# Designing a minibinder against a NusG-like N-terminal domain-containing protein

The target is the NusG-like N-terminal domain-containing protein from Planctomycetota.

Target sequence: MLPSGCKSVGDLQGKWWVAHTKPRCEKTLAFDLLTNSVGYYLPMCRKDYVSGGRKRSSLIPAFPSYVFVCGDEADRLRALESGQIVRPIPVANQAEFVEELRSIETALLVRPSLDVYPFAVVGKRCRVRSGPLIGIEGRVIRRDNRQILVLAVTLLGSGVALEIDPALLEPVSE

Starting binder sequence: QTKVEAVLEFFDRNIEVDDDEEELERLARAFERALERLGGEASEEELRALRKRQRKFLRRIEELQQ

The two are predicted to dock like this:
Amino acid sequence: MLPSGCKSVGDLQGKWWVAHTKPRCEKTLAFDLLTNSVGYYLPMCRKDYVSGGRKRSSLIPAFPSYVFVCGDEADRLRALESGQIVRPIPVANQAEFVEELRSIETALLVRPSLDVYPFAVVGKRCRVRSGPLIGIEGRVIRRDNRQILVLAVTLLGSGVALEIDPALLEPVSE
Amino acid sequence: QTKVEAVLEFFDRNIEVDDDEEELERLARAFERALERLGGEASEEELRALRKRQRKFLRRIEELQQ
């Protein structure tokens, strides 16, 4: 979820930081940021489930308890006044962080039902060389003879995961 | 795009794609707080649009409780 009028995380101006919220406060914080004209990105995954014998669907945060915030110092102070942020987390490498978020954004637009990956992100660094996911970068791991691409936010040590055809991957140095 | 238009778009996205009753109730309460802040500056037409979406949220929540 991005503010209205923004199509990509790249359209937001300012300095990125991470808001650590109380659990299940991510959407309400995003709404508060919107009403205060503060830039944000809240990556959401679609989850299908059954409740009361009925099929239902909801959007859950890809990074539970985190909202990514973008703006100047006045925006940061205004966001903190909401009372919904347990702790602001600074982002040292802004360019790397933006590229990580762009990969997650692209993946969720193509595959809204990605899995949350709450584990330490390991594996070889790869880039998607073709198809609708072209240009996203992550780390590939092998599980049960399947290739899993993990798109991480390095600062948080977690990410989202998708199964991918190994023919679509090219290695990235380093 | 105005602040009221942005708020309406946010609501519409959550009403249409989210079936989590507790999350929708949480958002409805957040909306009420935002309406309080906006109400002094919003036009009568803008207030009417905001209240229409609030009623839509409440109806959606009621439907999910059945």

Every structure and every binding outcome below is a computer prediction, not a laboratory measurement.

## 1. Serine in place of Glu23

Problem: Glu23 sits near the start of the binder's second helix. What happens if a short, neutral serine takes its place?

Solution: Computed binding goes up, and the mutation is carried forward. Glu23 forms a salt bridge with the target's Arg24 and lies against its Lys27. Ser23 keeps only a hydrogen bond to Lys27, and the binder's Asp20 loses its own salt bridge with Arg24. Glu22 still pairs with Arg24, so one likely reason for the gain is less crowding of negative charge.

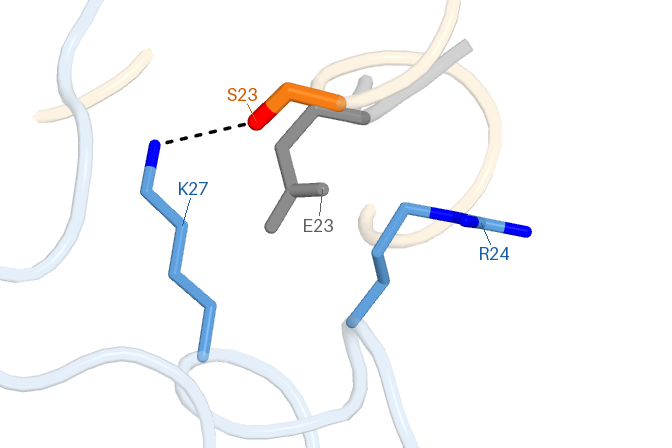
Serine in place of Glu23, with the target's Arg24 and Lys27; the old side chain is gray, the new one orange and the target's residues blue. Here and below, any dashes link polar atoms that lie close in one sampled model; some don't hold up in repeat predictions, and the text doesn't count them.

## 2. Valine in place of Leu27

Problem: Leu27 lies one turn further along the second helix. Can valine, a shorter greasy side chain, do its job?

Solution: No; computed binding drops sharply, and Leu27 stays. Both side chains rest against the target's Lys27, so the direct contact hardly explains the size of the fall. Elsewhere, the backbone of the binder's Leu64 loses its hydrogen bond to Arg56. Valine's smaller size may leave Lys27 less well covered.

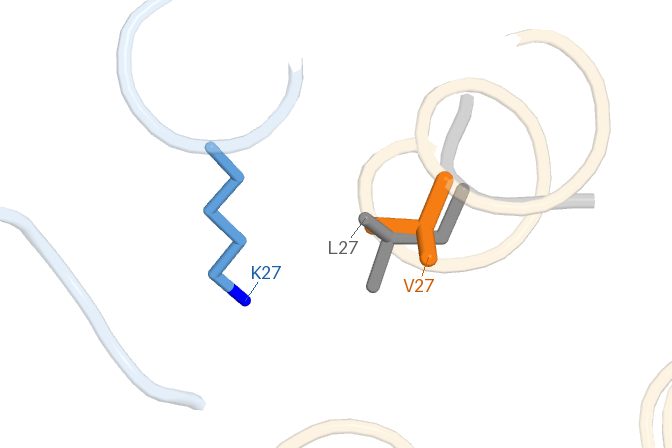
Valine in place of Leu27, beside the target's Lys27.

## 3. Leucine in place of Phe10

Problem: Phe10 is in the middle of the binder's first helix. Is leucine, also hydrophobic but not aromatic, enough here?

Solution: With leucine, computed binding falls a long way, and the parent sequence is kept. Phe10 nestles among the target's Met1, Ala30, Phe31 and Leu34, a thoroughly hydrophobic group. The model gives no dependable placement for the leucine variant, so its contacts can't be read. Leucine probably fills less of this pocket than the broad aromatic ring.

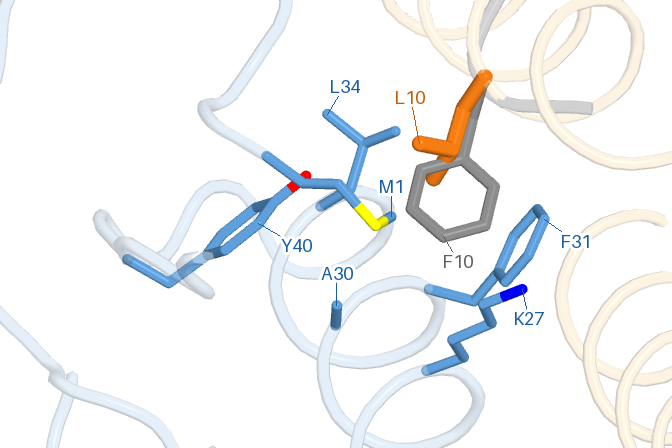
Leucine in place of Phe10, with the target's Met1, Lys27, Ala30, Phe31, Leu34 and Tyr40.

## 4. Glycine in place of Asp20

Problem: Asp20 closes the loop between the first two helices. Does the loop need a side chain at this point?

Solution: It seems so, because computed binding goes down steeply and the mutation is dropped. Asp20 touches the target's Ser58, while Gly20 has no lasting contact. Its neighbor Asp18 also changes partners, giving up a salt bridge with Lys27 for hydrogen bonds to Tyr49 and Ser57. Glycine's flexibility may loosen the loop.

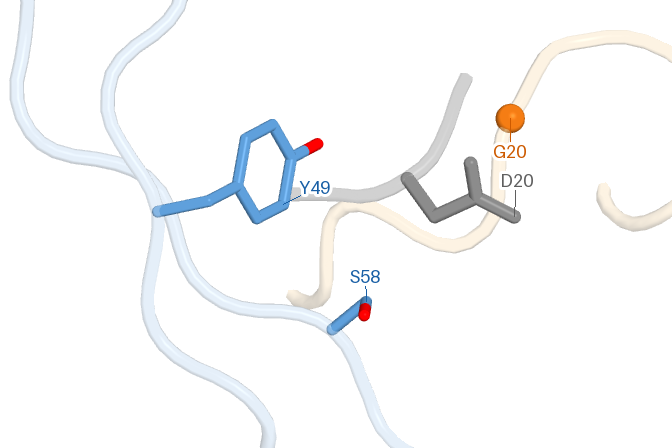
Glycine in place of Asp20, near the target's Tyr49 and Ser58.

## 5. Isoleucine in place of Asp19

Problem: Asp19 is at the center of the same loop. Would a greasy, branched isoleucine be tolerated?

Solution: The prediction is a heavy loss of computed binding, so Asp19 remains. Its side chain hydrogen-bonds to the backbone of the target's Ser57, its backbone pairs with that same stretch, and it rests against Arg56. No trustworthy pose emerges for Ile19. An isoleucine side chain cannot hydrogen-bond, which likely contributes to the loss.

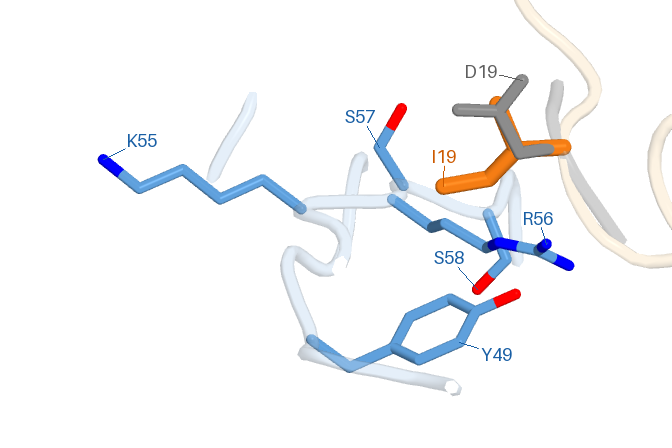
Isoleucine in place of Asp19, laid onto the earlier design's pose, with the target's Tyr49, Lys55, Arg56, Ser57 and Ser58.

## 6. Glutamate in place of Asp18

Problem: Asp18 opens the loop. Glutamate has the same charge on a longer side chain; does the extra length matter?

Solution: Computed binding goes down, and the parent sequence stands. Both acids form a salt bridge with the target's Lys27. Asp18 also hydrogen-bonds to the backbone of Leu59 and packs against that residue, whereas Glu18 turns to Ser58 for both kinds of contact. With charge unchanged, the longer side chain is the probable culprit.

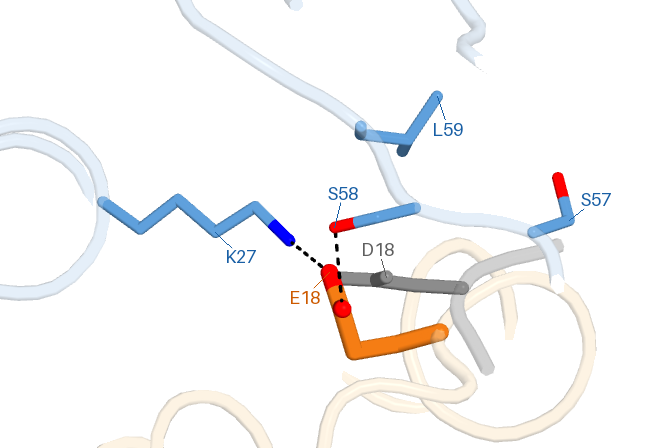
Glutamate in place of Asp18, with the target's Lys27, Ser57, Ser58 and Leu59.

## 7. Phenylalanine in place of Arg13

Problem: Arg13 is on the first helix, one turn beyond Phe10. What if this charged residue becomes a second aromatic one?

Solution: Up goes computed binding, and Phe13 joins the parent sequence. Arg13 makes a hydrogen bond to the backbone of the target's Leu2. Phe13 instead packs against Met1 and Leu59, while the binder's Leu27 picks up contact with Thr28. Asp18 loses its contacts with Leu59, though not its salt bridge with Lys27. A hydrophobic ring plausibly suits two hydrophobic neighbors better than a charge does.

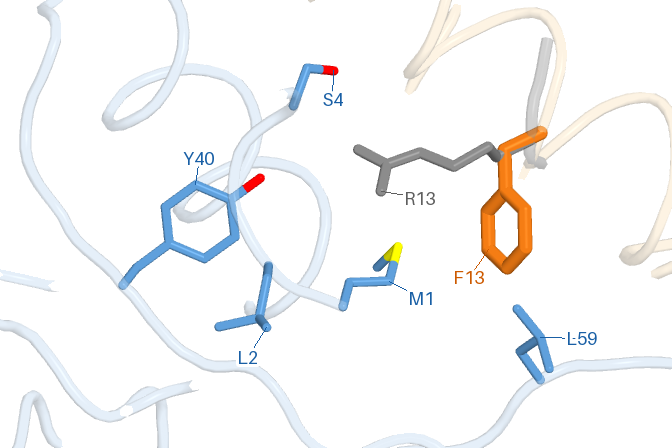
Phenylalanine in place of Arg13, with the target's Met1, Leu2, Ser4, Tyr40 and Leu59.

## 8. Glutamate in place of Asp18, with Phe13 present

Problem: The surroundings of Asp18 have changed. Does the longer acid fit now?

Solution: It does not: computed binding falls sharply, and Asp18 is retained. Glu18 again keeps the salt bridge with the target's Lys27 and adds contacts with Ser58. Meanwhile, the binder's Asn14 loses its hydrogen bond to Lys27, Leu27 its contact with Thr28, and Leu64 its backbone hydrogen bond to Arg56. As before, the extra length seems to be the difficulty.

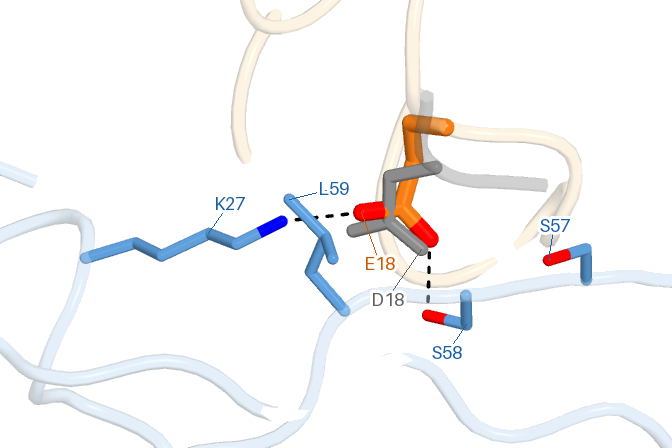
Glutamate in place of Asp18 in the Phe13 background, with the target's Lys27, Ser57, Ser58 and Leu59.

## 9. Tyrosine in place of Arg26

Problem: Arg26, on the second helix, has the same positive charge as the target's nearby Arg24. Is a neutral aromatic residue preferable?

Solution: Not by this prediction, in which computed binding goes down and Arg26 is kept. Tyr26 does pack against Arg24 and Cys25. At the loop, however, Asp18 loses its salt bridge with Lys27, and Asp19 loses its backbone pairing with Ser57 and its contact with Arg56. Tyrosine's bulk may disturb the neighboring fit.

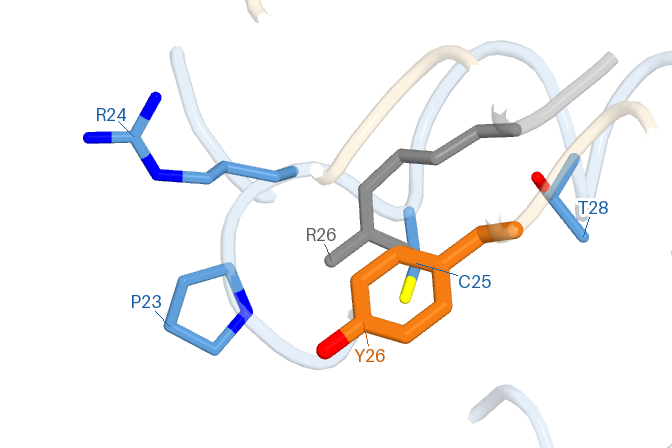
Tyrosine in place of Arg26, with the target's Pro23, Arg24, Cys25 and Thr28.

## 10. Glutamate in place of Ala30

Problem: Ala30 is a small residue midway along the second helix. Is there room for a longer, charged one?

Solution: Computed binding suffers a large drop, and alanine stays. Ala30 sits against the target's Phe31. Glu30 touches both Phe31 and Thr28, and Asp18 regains a hydrogen bond to the backbone of Leu59, yet these additions don't rescue the design. Placing a negative charge beside a greasy ring is a likely cost.

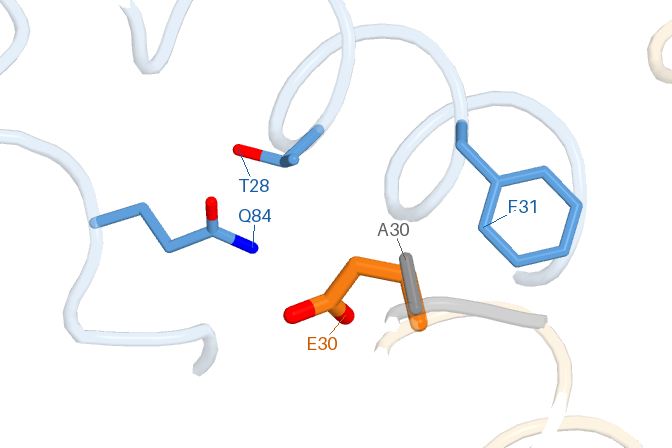
Glutamate in place of Ala30, with the target's Thr28, Phe31 and Gln84.

## 11. Arginine in place of Gln1

Problem: Gln1 is the binder's first residue, ahead of the first helix. Does a positive charge help at this end?

Solution: Computed binding stays about level, so the parent sequence is left alone. Gln1 touches the target's Ser4 and hydrogen-bonds to the backbone of Gly5; Arg1 both touches and hydrogen-bonds to Ser4. Asp18 also recovers its contacts with Leu59. One polar contact seems to stand in for another.

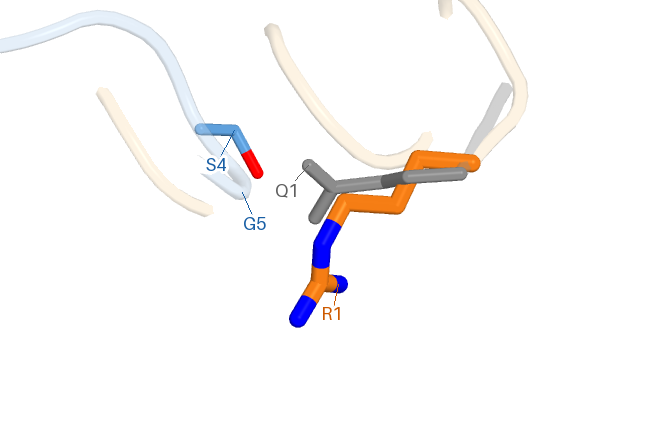
Arginine in place of Gln1, with the target's Ser4 and Gly5.

## 12. Histidine in place of Leu64

Problem: Leu64 is near the end of the third helix. Can a polar ring replace its greasy side chain?

Solution: Here computed binding goes down, and Leu64 is retained. Its backbone hydrogen-bonds to the target's Arg56, a contact His64 doesn't hold. Farther away, Phe13 loses its packing on Met1 and Leu59. The lost hydrophobic contact at Phe13 may matter, but why a change at position 64 should cause it is unclear.

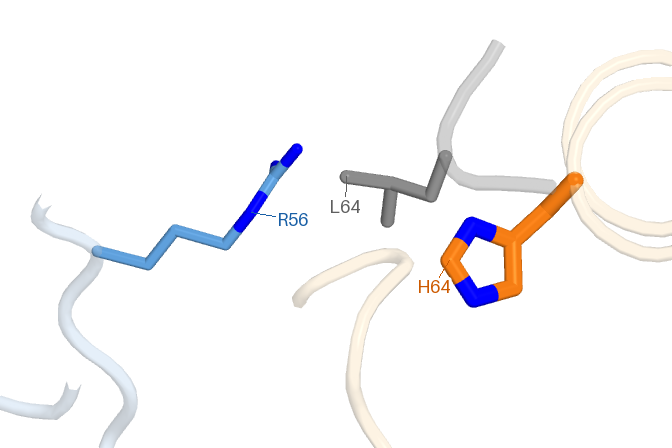
Histidine in place of Leu64, with the target's Arg56.

## 13. Asparagine in place of Leu27

Problem: Back at Leu27 on the second helix, could a polar side chain of similar size work?

Solution: Computed binding plunges, and the mutation is rejected. Leu27 lies against the target's Lys27 and Thr28. For Asn27 the model offers no reliable pose, so the new contacts remain unknown. Similar size doesn't save it, which suggests that leucine's hydrophobic character counts too.

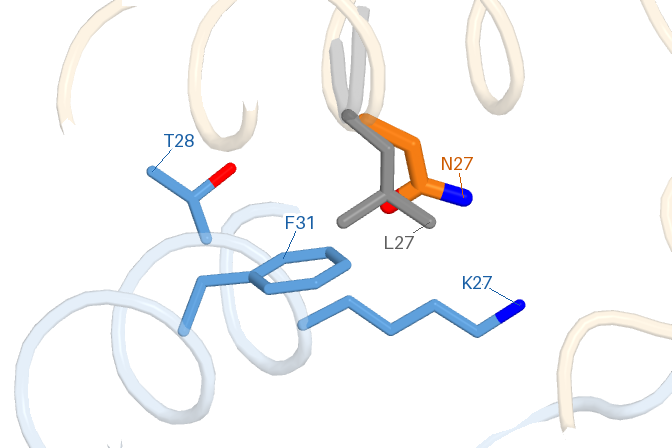
Asparagine in place of Leu27, with the target's Lys27, Thr28 and Phe31.

## 14. Leucine in place of Asp20

Problem: Glycine removes the side chain at position 20. What does a large hydrophobic one do at this end of the loop?

Solution: It sends computed binding down, and aspartate stays. Both Asp20 and Leu20 make only slight contact with the target's Tyr49, Ser57 and Ser58, so the contacts offer little explanation. A greasy side chain may simply be less at home beside two polar serines.

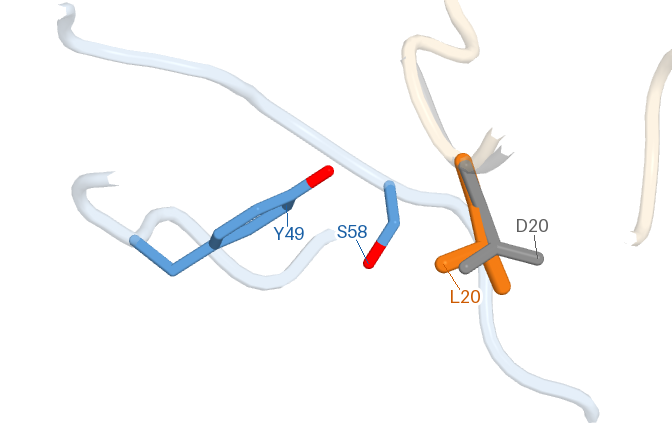
Leucine in place of Asp20, with the target's Tyr49 and Ser58.

## 15. Histidine in place of Val17

Problem: Val17 is at the end of the first helix, just before the loop. Would a larger, more polar ring be accepted?

Solution: Yes, computed binding goes up, and His17 enters the parent sequence. Valine and histidine both pack on the target's Leu59. With His17 in place, Asp18 also hydrogen-bonds to the backbone of Leu59 and packs on it. The broader ring may cover Leu59 better, though the contacts give only a partial explanation.

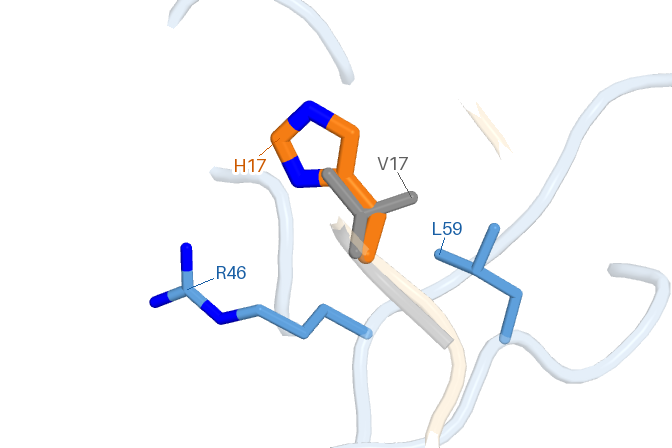
Histidine in place of Val17, with the target's Arg46 and Leu59.

## 16. Asparagine in place of Arg26

Problem: Tyrosine is bulky at position 26. Does a smaller neutral residue do better near the target's Arg24?

Solution: Computed binding still goes down, leaving Arg26 in place. Asn26 makes only faint contact with Arg24 and Thr28, and Asp19 loses its packing on Ser57. Removing the like charge might be expected to help, but it doesn't, and the contacts don't show why.

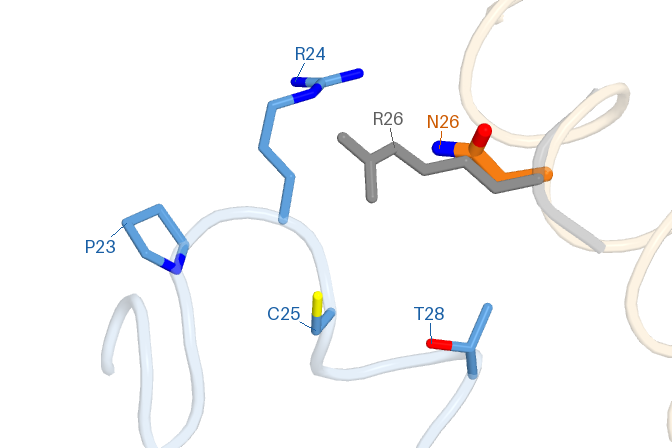
Asparagine in place of Arg26, with the target's Pro23, Arg24, Cys25 and Thr28.

## 17. Glutamine in place of Ala6

Problem: Ala6 is on the first helix, one turn before Phe10. Can a longer polar side chain gain anything?

Solution: There is no real change in computed binding, and alanine is kept. Ala6 packs on the target's Leu34; Gln6 does so as well and reaches Ser4. Leu64 loses its backbone hydrogen bond to Arg56. The added contact and the lost one may roughly cancel.

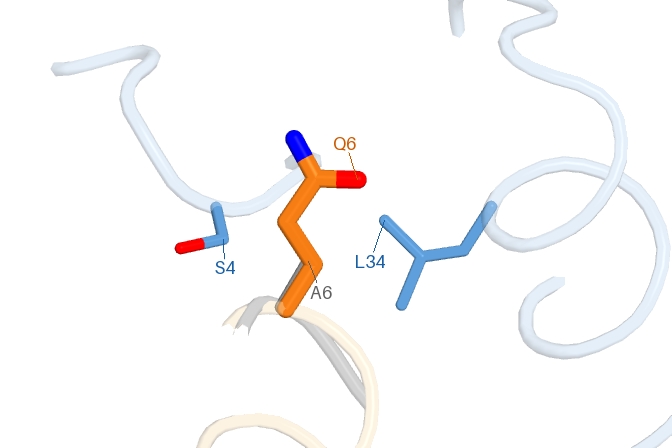
Glutamine in place of Ala6, with the target's Ser4 and Leu34.

## 18. Valine in place of Phe13

Problem: Phe13 is now part of the first helix. Is a small hydrophobic side chain sufficient there?

Solution: Computed binding goes down, so phenylalanine remains. Phe13 packs on the target's Met1 and Leu59, while Val13 just grazes Leu59 and leaves Met1 alone. Glu22 also loses its packing on Arg24. Valine is probably too small to cover both hydrophobic neighbors.

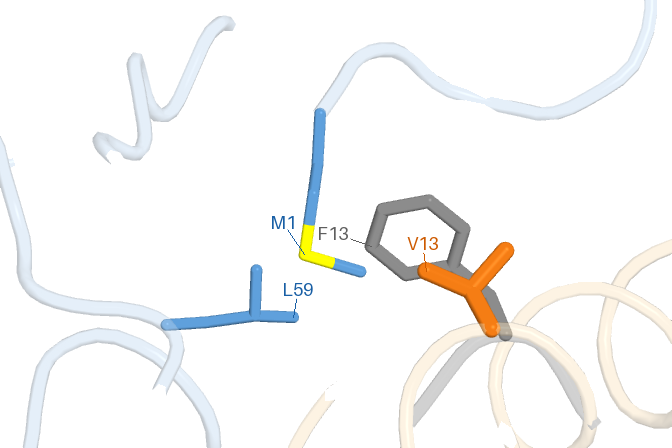
Valine in place of Phe13, with the target's Met1 and Leu59.

## 19. Glycine in place of Phe10

Problem: Leucine is a modest reduction at position 10. What if the side chain is removed altogether?

Solution: Computed binding collapses, and Phe10 is kept. The ring's contacts with the target's Met1, Ala30, Phe31 and Leu34 have no replacement in glycine, and the model is unsure how this variant docks at all. Losing the hydrophobic side chain is the likeliest cause, and glycine may also weaken the helix.

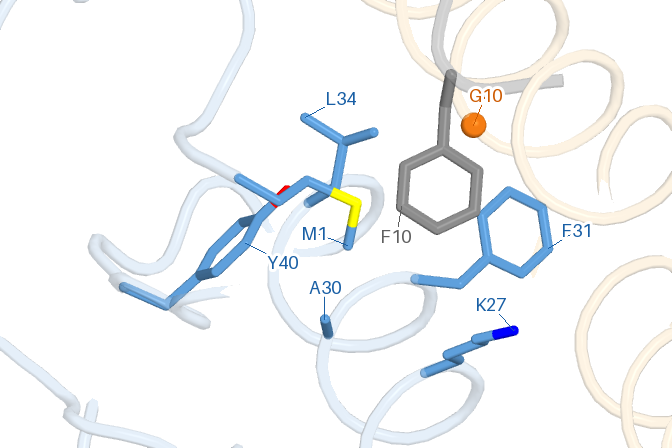
Glycine in place of Phe10, with the target's Met1, Lys27, Ala30, Phe31, Leu34 and Tyr40.

## The final design

The best design carries Ser23, Phe13 and His17, and its computed binding is far above that of the starting sequence.

Final binder sequence: QTKVEAVLEFFDFNIEHDDDEESLERLARAFERALERLGGEASEEELRALRKRQRKFLRRIEELQQ

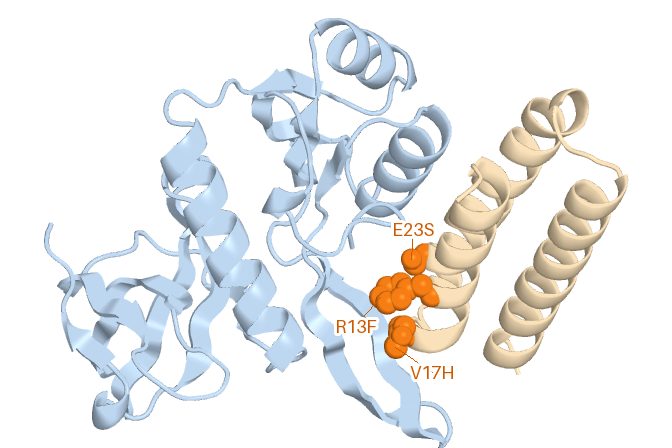
The whole final complex, with the target in pale blue, the binder in pale orange and the side chains that differ from the start as orange spheres.

## What this target wants from a binder

The predictions favor a hydrophobic first helix. Position 10 needs phenylalanine to fill the pocket formed by the target's Met1, Ala30, Phe31 and Leu34; neither leucine nor glycine suffices. Position 13 also favors phenylalanine, against Met1 and Leu59, over arginine or valine. Histidine is preferred to valine at position 17, again beside Leu59.

In the loop, keep the aspartates. Asp18 suits Lys27 better than the longer glutamate does, in both backgrounds tried. Asp19 serves the backbone of Ser57, and isoleucine fails there. Asp20 outperforms glycine and leucine, although its contacts shift between models and the reason is less certain.

On the second helix, position 27 calls for leucine, not valine or asparagine, and position 30 for a small alanine beside Phe31, not a charged glutamate. Serine is favored over glutamate at position 23, so more negative charge near Arg24 and Lys27 is not always better. Arg26 is best left alone, even though its like charge near Arg24 looks unfavorable.

Leu64 is preferred to histidine, for reasons that remain unclear. Positions 1 and 6 are more forgiving, at least of the single change tried at each. Lys3, Glu9 and Arg37 also make polar contacts in the final model, but no mutation tests their importance.